Designing a minibinder against Endozoicomonas alkyl hydroperoxide reductase

How can a small protein cover greasy side chains without stranding the charged groups beside them? This site on alkyl hydroperoxide reductase from Endozoicomonas combines largely nonpolar loops with an aspartate and a glutamate on a helical stretch. Burying nonpolar surface is generally favorable, but taking water away from a carboxylate is costly unless another partner replaces it.

Target sequence: MRRFISYPVMGLVLAAMLSACSQSEFTDSSGKGVNLNDDQGRWLALNIWADWCDPCREEIPELNAVYQSDAIRVLGYDFDNSQGAELDNKIAKLAIGFPVVTSSPIDNLKTQTPQVLPATFIINPQGQLVETLYGPQTQNTIEQVIRKQQKKVTVGG

Starting binder, 64 residues: DYYYLYYFEYLFYLEKLGSKDLKELERALEGFRHMKRRFRRKGLPTEELKEKIAEAERRIRELQ

The two are predicted to dock like this:
């Protein structure tokens, strides 16, 4: 007689391994895990900003509007790489309404540190950088760029 | 290199310098002064910022 291994024990071990393997690429300023890819198929605008950068400050309400629409993901990163209370104070001062990651996305995106601010990385649902926007953006310009990128994918592109 | 990093900040104030609105000109003046202080701390050239400050001051006088 062949004895079968109990499936409940194997199920528990597999579930524990999957939970341990679901580590996030980034942590935001509130301590929440964040990935560049999206299981819901949303595109991501990742904005590089600085508190000394007035055009960065001017575009923040537009980025907040993109974030509130919930159709496009928005993340921020402080060019100066501030942390903790200093970062929280900048987020409050600039009225940033979207999550801010606490480590640089540059290596994950396989790109260079922007030499011009503001910069907005356009990232597909697979977490890949497909376009970089330099200078202040609006909700409309971000949405138009993503629609254009989506058409490239649909056409085979 | 540093000049490129501040490029859109510079253009932001340069656009306001071309305005006929006193509040926009005053913002340009304060913006260029803030940039000049930052450039000075970083050891960057400030001559063009001095020129823009002087232009902003002249334009504000013309409107008052």
């Amino acid at each position: 007689m062949r004895r079968f291994i109990s499936y409940p024990v194997m199920g528990l071990v597999l579930a524990a391994m999957l939970s341990a393997c679901s580590q996030s690429e980034f942590t935001d300023s509130s301590g929440k895990g964040v990935n560049l890819n999206d299981d819901q198929g949303r595109w991501l605008a990742l904005n590089i900003w600085a508190d000394w950068c007035d055009p960065c400050r001017e575009e923040i309400p537009e980025l907040n509007a993109v974030y509130q629409s919930d159709a496009i993901r928005v993340l921020g990163y402080d060019f100066d790489n501030s942390q903790g209370a200093e970062l929280d104070n900048k987020i409050a001062k600039l009225a940033i309404g979207f999550p801010v990651v606490t480590s640089s996305p540059i290596d994950n995106l396989k790109t260079q540190t922007p030499q011009v601010l503001p910069a907005t990385f356009i990232i597909n649902p697979q977490g890949q950088l497909v376009e970089t926007l330099y200078g202040p953006q609006t909700q409309n310009t971000i949405e138009q760029v993503i629609r254009k990128q989506q058409k490239k994918v649909t056409v085979g592109g | 290199d540093y000049y490129y990093l501040y490029y859109f900040e510079y253009l932001f104030y340069l656009e306001k310098l071309g305005s006929k609105d006193l509040k926009e000109l005053e913002r340009a003046l304060e913006g260029f002064r803030h940039m000049k202080r930052r450039f000075r701390r970083k050891g960057l050239p400030t001559e063009e910022l001095k020129e823009k400050i002087a232009e902003a001051e002249r334009r504000i006088r013309e409107l008052q």

All structures and binding outcomes here come from computer models, not measurements. Every swap is in the binder, and each design is made from and compared with the working design, the best so far. At first that is the starting binder, which has no reliably modelled position on the target.

1. What do p.Leu5Lys in a loop and p.Arg27Glu and p.Arg38Glu in helix 2 do together? Result: They are expected to hurt. A nonpolar side chain gains a charge, and two positive charges become negative. Neither binder docks convincingly, so contacts cannot explain the difference, and the starting binder stays.

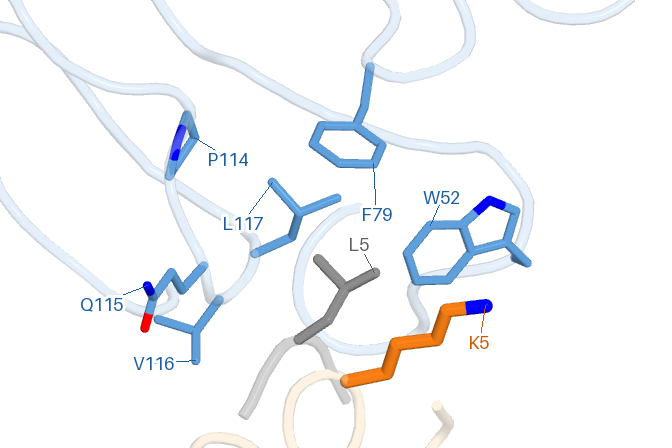
The p.Leu5Lys swap with target Trp52, Phe79, Val116 and Leu117, showing the old side chain in gray, the new in orange and target residues in blue. In every panel, a dashed line is a polar contact in that particular model; some don't hold up in repeat predictions, and the text doesn't count them.

2. What happens with p.Leu5Asn in the loop and p.Tyr13Phe in helix 1? Result: This is a poorer predicted binder. Leucine gives way to a polar amide, and the tyrosine ring loses its hydrogen-bonding hydroxyl. Either could matter, but the binder's placement remains uncertain.

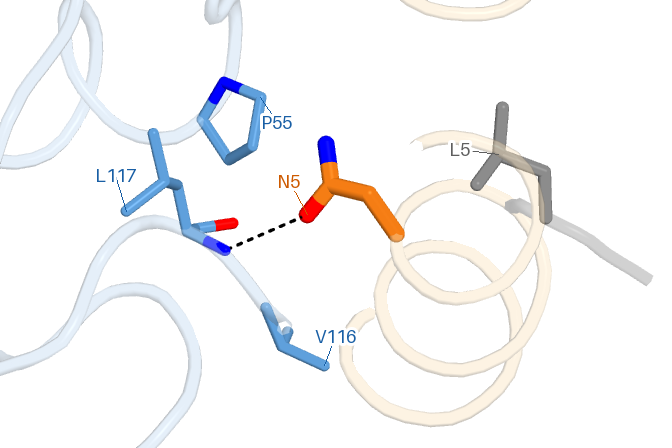
The p.Leu5Asn swap with target Pro55, Val116 and Leu117, the old binder overlaid on the new pose.

3. How do p.Glu9Tyr and p.Phe12Tyr in helix 1 fare with p.Arg38Lys in helix 2? Result: The set is expected to reduce affinity. Helix 1 loses an acid and gains two phenolic hydroxyls, while helix 2 keeps its charge. There is still no dependable interface to interpret.

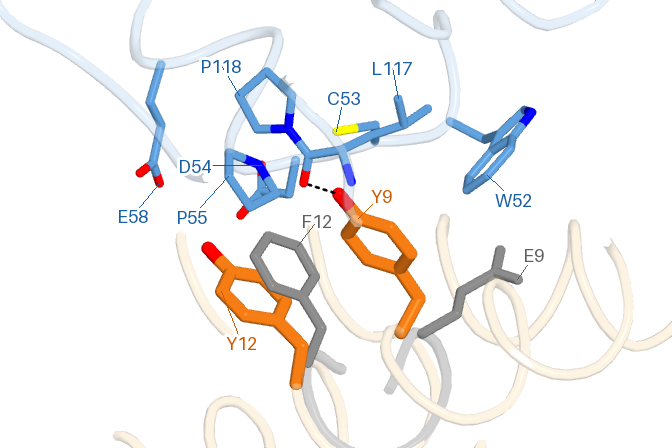
The p.Glu9Tyr and p.Phe12Tyr swaps with target Trp52, Asp54, Pro55 and Glu58, the old binder overlaid on the new pose.

4. What does p.Phe12Leu do alone? Result: It is predicted to destabilize the complex. Leucine keeps this helix 1 position nonpolar but replaces a flat ring with a smaller, branched group. Size or shape may therefore matter, although neither binder is placed well enough to show how.

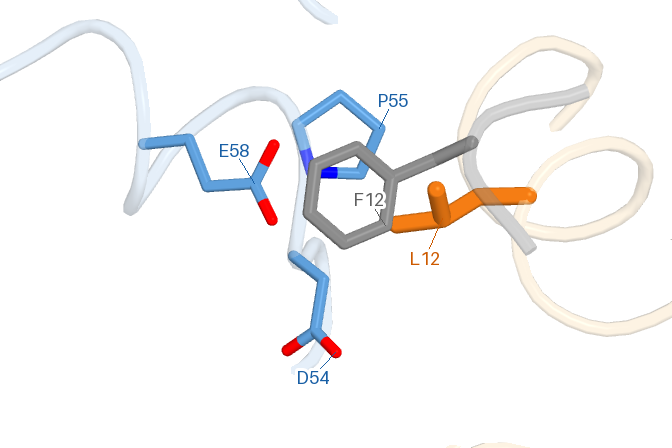
The p.Phe12Leu swap with target Asp54, Pro55 and Glu58.

5. What follows from p.Leu5Asp, p.Phe8Met and p.Phe12His? Result: These swaps are expected to hurt. The binder's loop gains an acid, and helix 1 trades two phenyl rings for a flexible chain and a polar ring. Lost hydrophobic surface is a plausible cause, but the docking is too uncertain to confirm it.

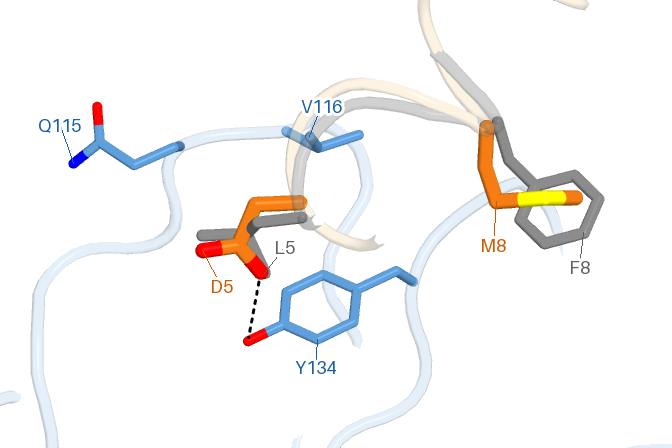
The p.Leu5Asp and p.Phe8Met swaps with target Gln115, Val116 and Tyr134, the old binder overlaid on the new pose.

6. What about two loop swaps, p.Tyr4Thr and p.Leu44Phe? Result: The pair is predicted to stabilize the complex, and both enter the working design. The binder now takes a credible position on the target. Its Thr4 only grazes target Gln115 and Val116, and its Phe44 makes no lasting contact. The smaller threonine may let the loop settle, or phenylalanine may support the binder's fold, but their effects cannot be separated.

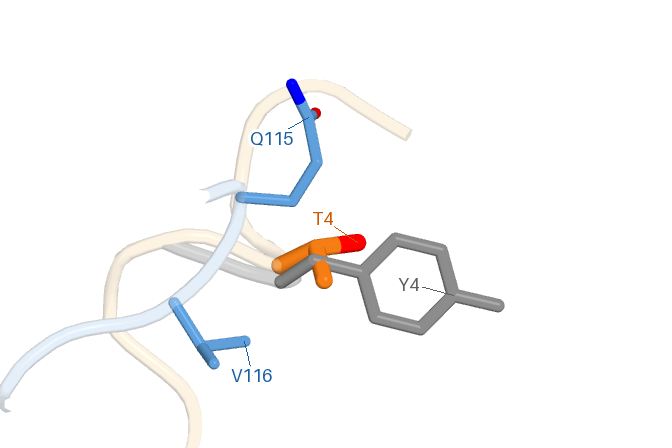
The p.Tyr4Thr swap with target Gln115 and Val116.

7. How does p.Arg27Trp in helix 2 fare with p.Glu57Lys and p.Ile60Val in helix 3? Result: The combination is expected to enhance affinity, and all three carry forward. Binder Arg27 forms salt bridges with target Asp54 and Glu58, whereas Trp27 lies against both and hydrogen-bonds to Asp54. Binder positions 57 and 60 stay off the interface, while binder Glu9 gains contact with target Trp52. Tryptophan may suit the acidic patch by combining a broad surface with a hydrogen-bond donor, though the other swaps could contribute.

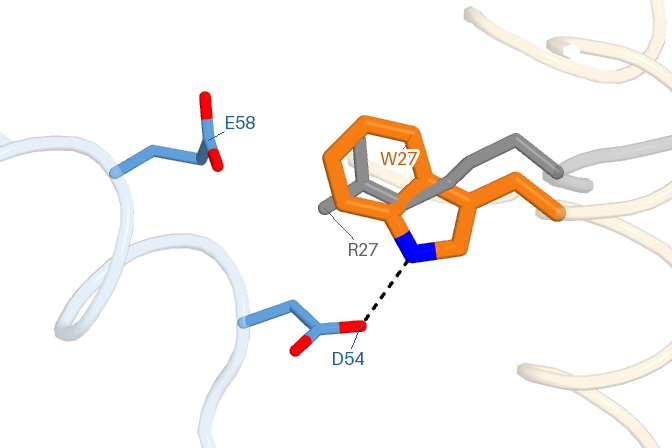
The p.Arg27Trp swap with target Asp54 and Glu58.

8. What does p.Phe12Leu do in this working design? Result: It gives a far poorer predicted binder. Binder Phe12 rests against target Asp54, Pro55 and Glu58, and with leucine the binder can no longer be placed reliably. Aromatic faces often pair well with proline rings, so phenylalanine may anchor helix 1 here.

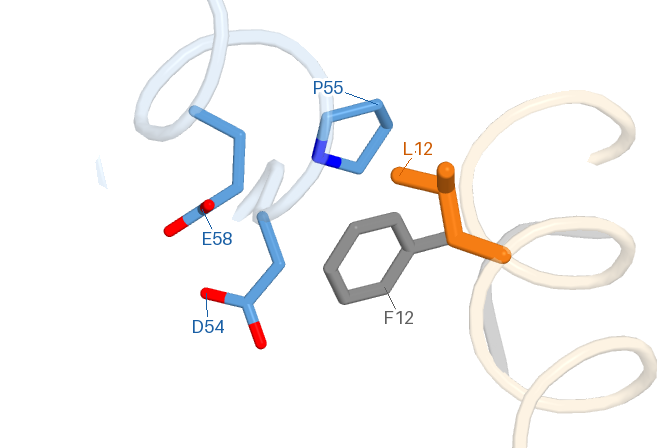
The p.Phe12Leu swap with target Asp54, Pro55 and Glu58, the variant overlaid on the earlier design's pose.

9. What comes of p.Gly18Ala in helix 1? Result: It is predicted to stabilize the complex greatly and joins the working design. Neither residue touches the target consistently, so contacts do not explain the gain. Alanine favors helices much more than flexible glycine does, and it may steady the helix that presents binder Phe12.

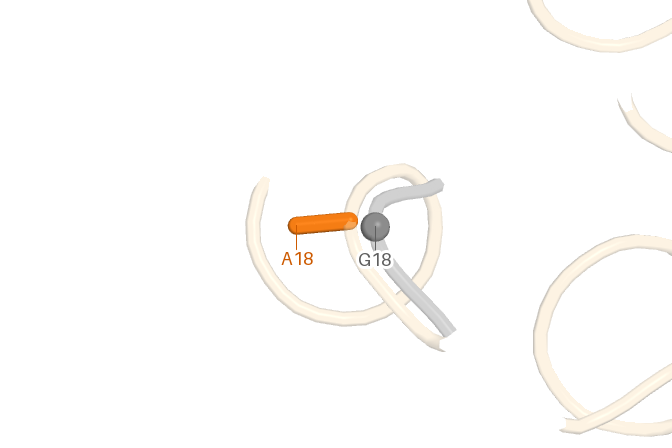
The p.Gly18Ala swap, with no target residue near enough to draw.

10. What is the effect of p.Thr4Asp, p.His34Ser and p.Lys50Glu? Result: Together they are expected to reduce affinity. Binder Thr4 now sits against target Gln115, whereas Asp4 only brushes that residue and target Val116. Binder positions 34 and 50, in helices 2 and 3, have no regular target partner before or after. Looser packing or a charge beside valine could be responsible, as could an indirect effect of the helix swaps.

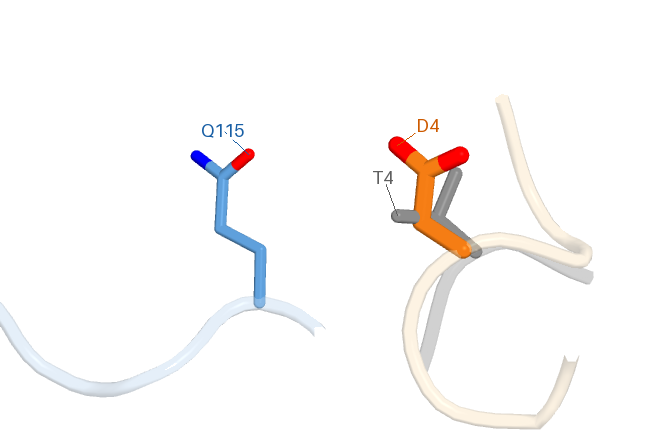
The p.Thr4Asp swap with target Gln115.

11. How does the binder respond to p.Tyr2Pro, p.Thr4Tyr and p.Leu11Gln? Result: It becomes a poorer predicted binder. The restored Tyr4 contacts target Gln115, as Thr4 does. Binder position 2 in the loop and position 11 in helix 1 engage the target in neither version. The contacts offer no clear cause, though proline's rigidity or tyrosine's bulk might alter the loop.

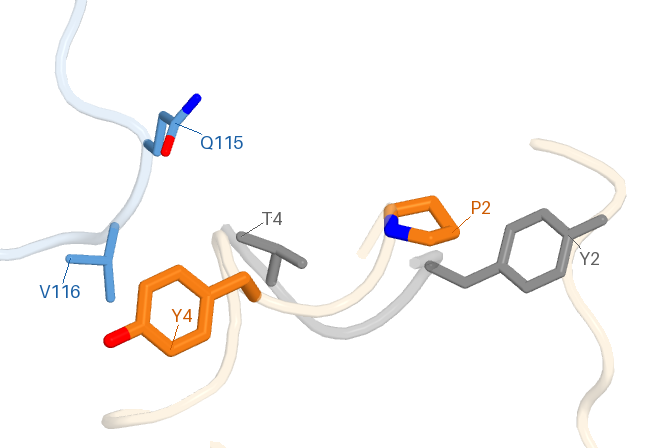
The p.Thr4Tyr and p.Tyr2Pro swaps with target Gln115 and Val116.

12. What do p.Leu5Tyr, p.Phe8Tyr and p.Lys16Arg bring? Result: They are predicted to destabilize the complex severely. In the working design, Leu5 nestles among target Trp52, Phe79, Val116 and Leu117, and its backbone hydrogen-bonds to the backbones of target Gln115 and Leu117. Binder Phe8 covers target Val116, Tyr134, Gly135 and Pro136, while binder Lys16 in helix 1 has no steady target partner. The variant has no trustworthy placement. Tyrosine may be too bulky for the leucine's niche or too polar for the phenylalanine's.

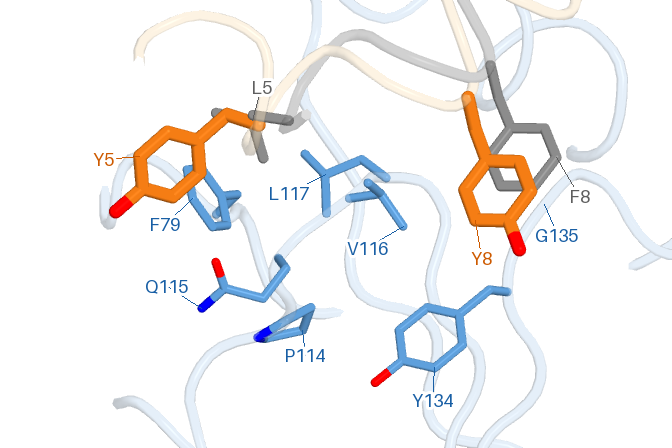
The p.Leu5Tyr and p.Phe8Tyr swaps with target Phe79, Val116, Leu117 and Tyr134.

13. What happens when p.Phe12Leu accompanies p.Lys20Glu? Result: The pair is expected to reduce affinity sharply. Binder Leu12 keeps phenylalanine's contacts with target Asp54 and Pro55 but loses Glu58. Binder position 20, in a loop, stays off the interface with either charge. Leucine's shorter reach is a likely cause, although the charge reversal could add to it.

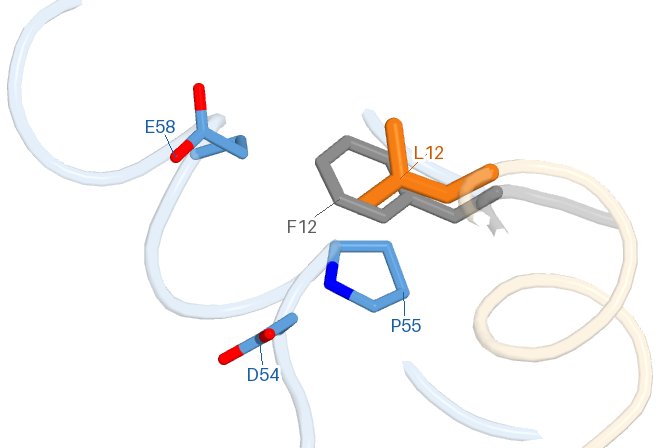
The p.Phe12Leu swap beside target Asp54, Pro55 and Glu58.

14. And what of p.Phe12Leu with binder Lys20 left in place? Result: This swap alone is expected to hurt badly. Again leucine meets target Asp54 and Pro55 but misses Glu58. The large predicted loss thus needs no charge reversal, which suggests that this position calls for the span of a ring as well as nonpolar character.

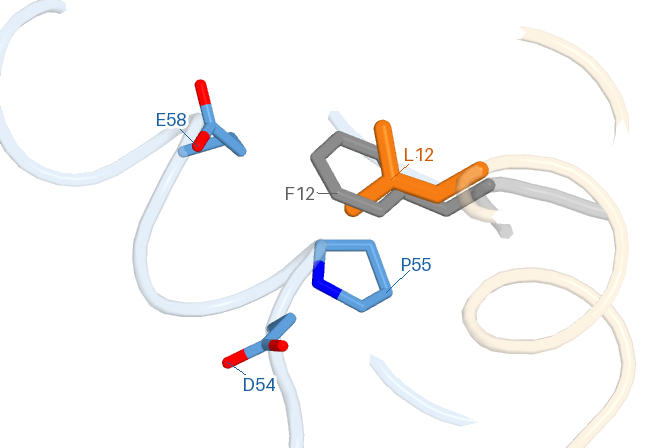
Target Asp54, Pro55 and Glu58 around the p.Phe12Leu swap.

15. How do the helix 1 swaps p.Phe8Tyr and p.Ala18Glu fare? Result: The design is a much poorer predicted binder. Binder Tyr8 touches the same target residues as Phe8, namely Val116, Tyr134, Gly135 and Pro136, and binder position 18 remains without a target partner. Unchanged contacts leave the cause open. A hydroxyl may be costly on this largely nonpolar surface, or glutamate may undo the benefit of alanine.

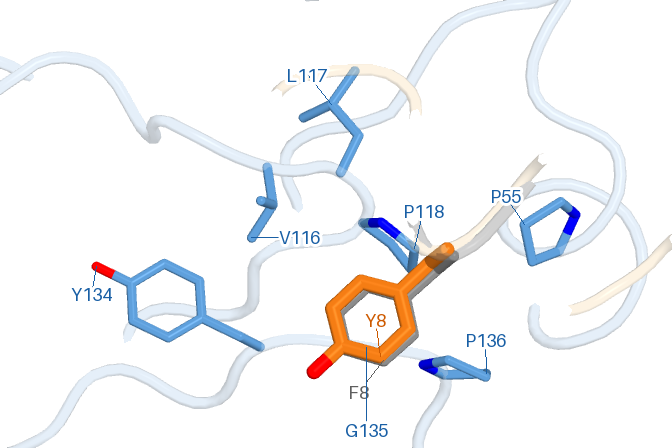
The p.Phe8Tyr swap with target Val116, Tyr134, Gly135 and Pro136.

16. What follows from p.Leu11Gln in helix 1 with p.Leu25Ala and p.His34Ser in helix 2? Result: These swaps are expected to help, and all three join the working design. None of the positions contacts the target steadily before or after, so the effect is presumably indirect, perhaps through how the helices sit together. Both p.Leu11Gln and p.His34Ser also occur in poorer predicted binders, a reminder that a group's outcome is no verdict on each member.

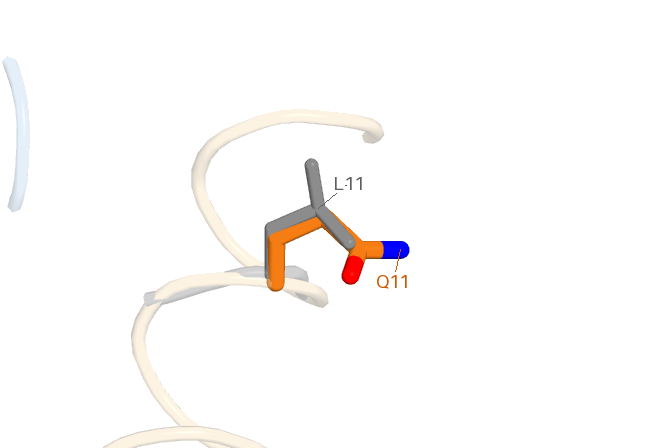
The p.Leu11Gln swap, with no target residue close enough to show.

17. What do p.Phe8His, p.Glu9Met and p.Trp27Tyr do together? Result: They are predicted to destabilize the complex greatly. The binder sits differently on the target. Its Phe8 covers target Pro55, Val116 and Tyr134 through Pro136, whereas His8 meets only target Gln115. Binder Glu9 touches target Trp52 and Pro55, while Met9 touches Trp52, Val116 and Leu117. Binder Tyr27 lies on target Pro136, giving up tryptophan's contacts with Asp54 and Glu58, including the hydrogen bond. Disturbing the nonpolar and acidic contacts at once may explain the shift, but no single swap can be blamed.

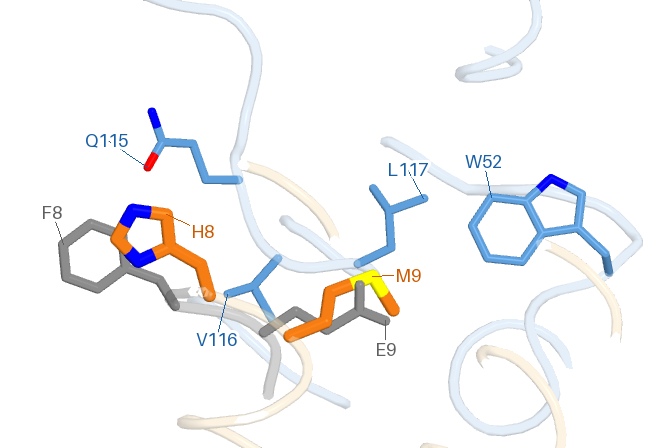
The p.Phe8His and p.Glu9Met swaps with target Trp52, Gln115, Val116 and Leu117, the old binder overlaid on the new pose.

The best overall is design 16, a far better predicted binder than the start, with a confidently modelled interface. It carries p.Tyr4Thr, p.Leu11Gln, p.Gly18Ala, p.Leu25Ala, p.Arg27Trp, p.His34Ser, p.Leu44Phe, p.Glu57Lys and p.Ile60Val.

Final sequence: DYYTLYYFEYQFYLEKLASKDLKEAEWALEGFRSMKRRFRRKGFPTEELKEKIAEAKRRVRELQ

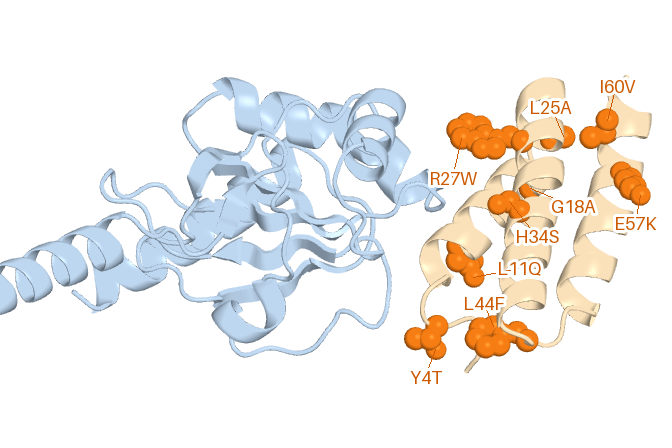
The whole final complex, with the target pale blue, the binder pale orange and side chains that differ from the start as orange spheres.

On the target's nonpolar surface, the predictions favor leucine at binder position 5, fitted among target Trp52, Phe79, Val116 and Leu117 with its backbone hydrogen-bonded to the target loop. They favor phenylalanine at binder position 8, over target Pro55, Val116 and Tyr134 through Pro136. Every replacement at these two positions belongs to a poorer predicted binder, though always alongside other swaps. Around them, binder Thr4 meets target Gln115, and binder Tyr6, Glu9 and Arg38 lie against target Trp52.

At the acidic patch, the predictions favor aromatic side chains, some able to donate hydrogen bonds. Binder Phe12 spans target Asp54, Pro55 and Glu58, while binder Tyr13 and Trp27 hydrogen-bond to Asp54. The clearest evidence, from single swaps, supports phenylalanine over leucine at binder position 12 and, away from the interface, alanine over glycine at position 18. The predictions thus argue against giving up that ring or returning glycine to that helix and, less firmly, against more polar side chains at binder positions 5 and 8.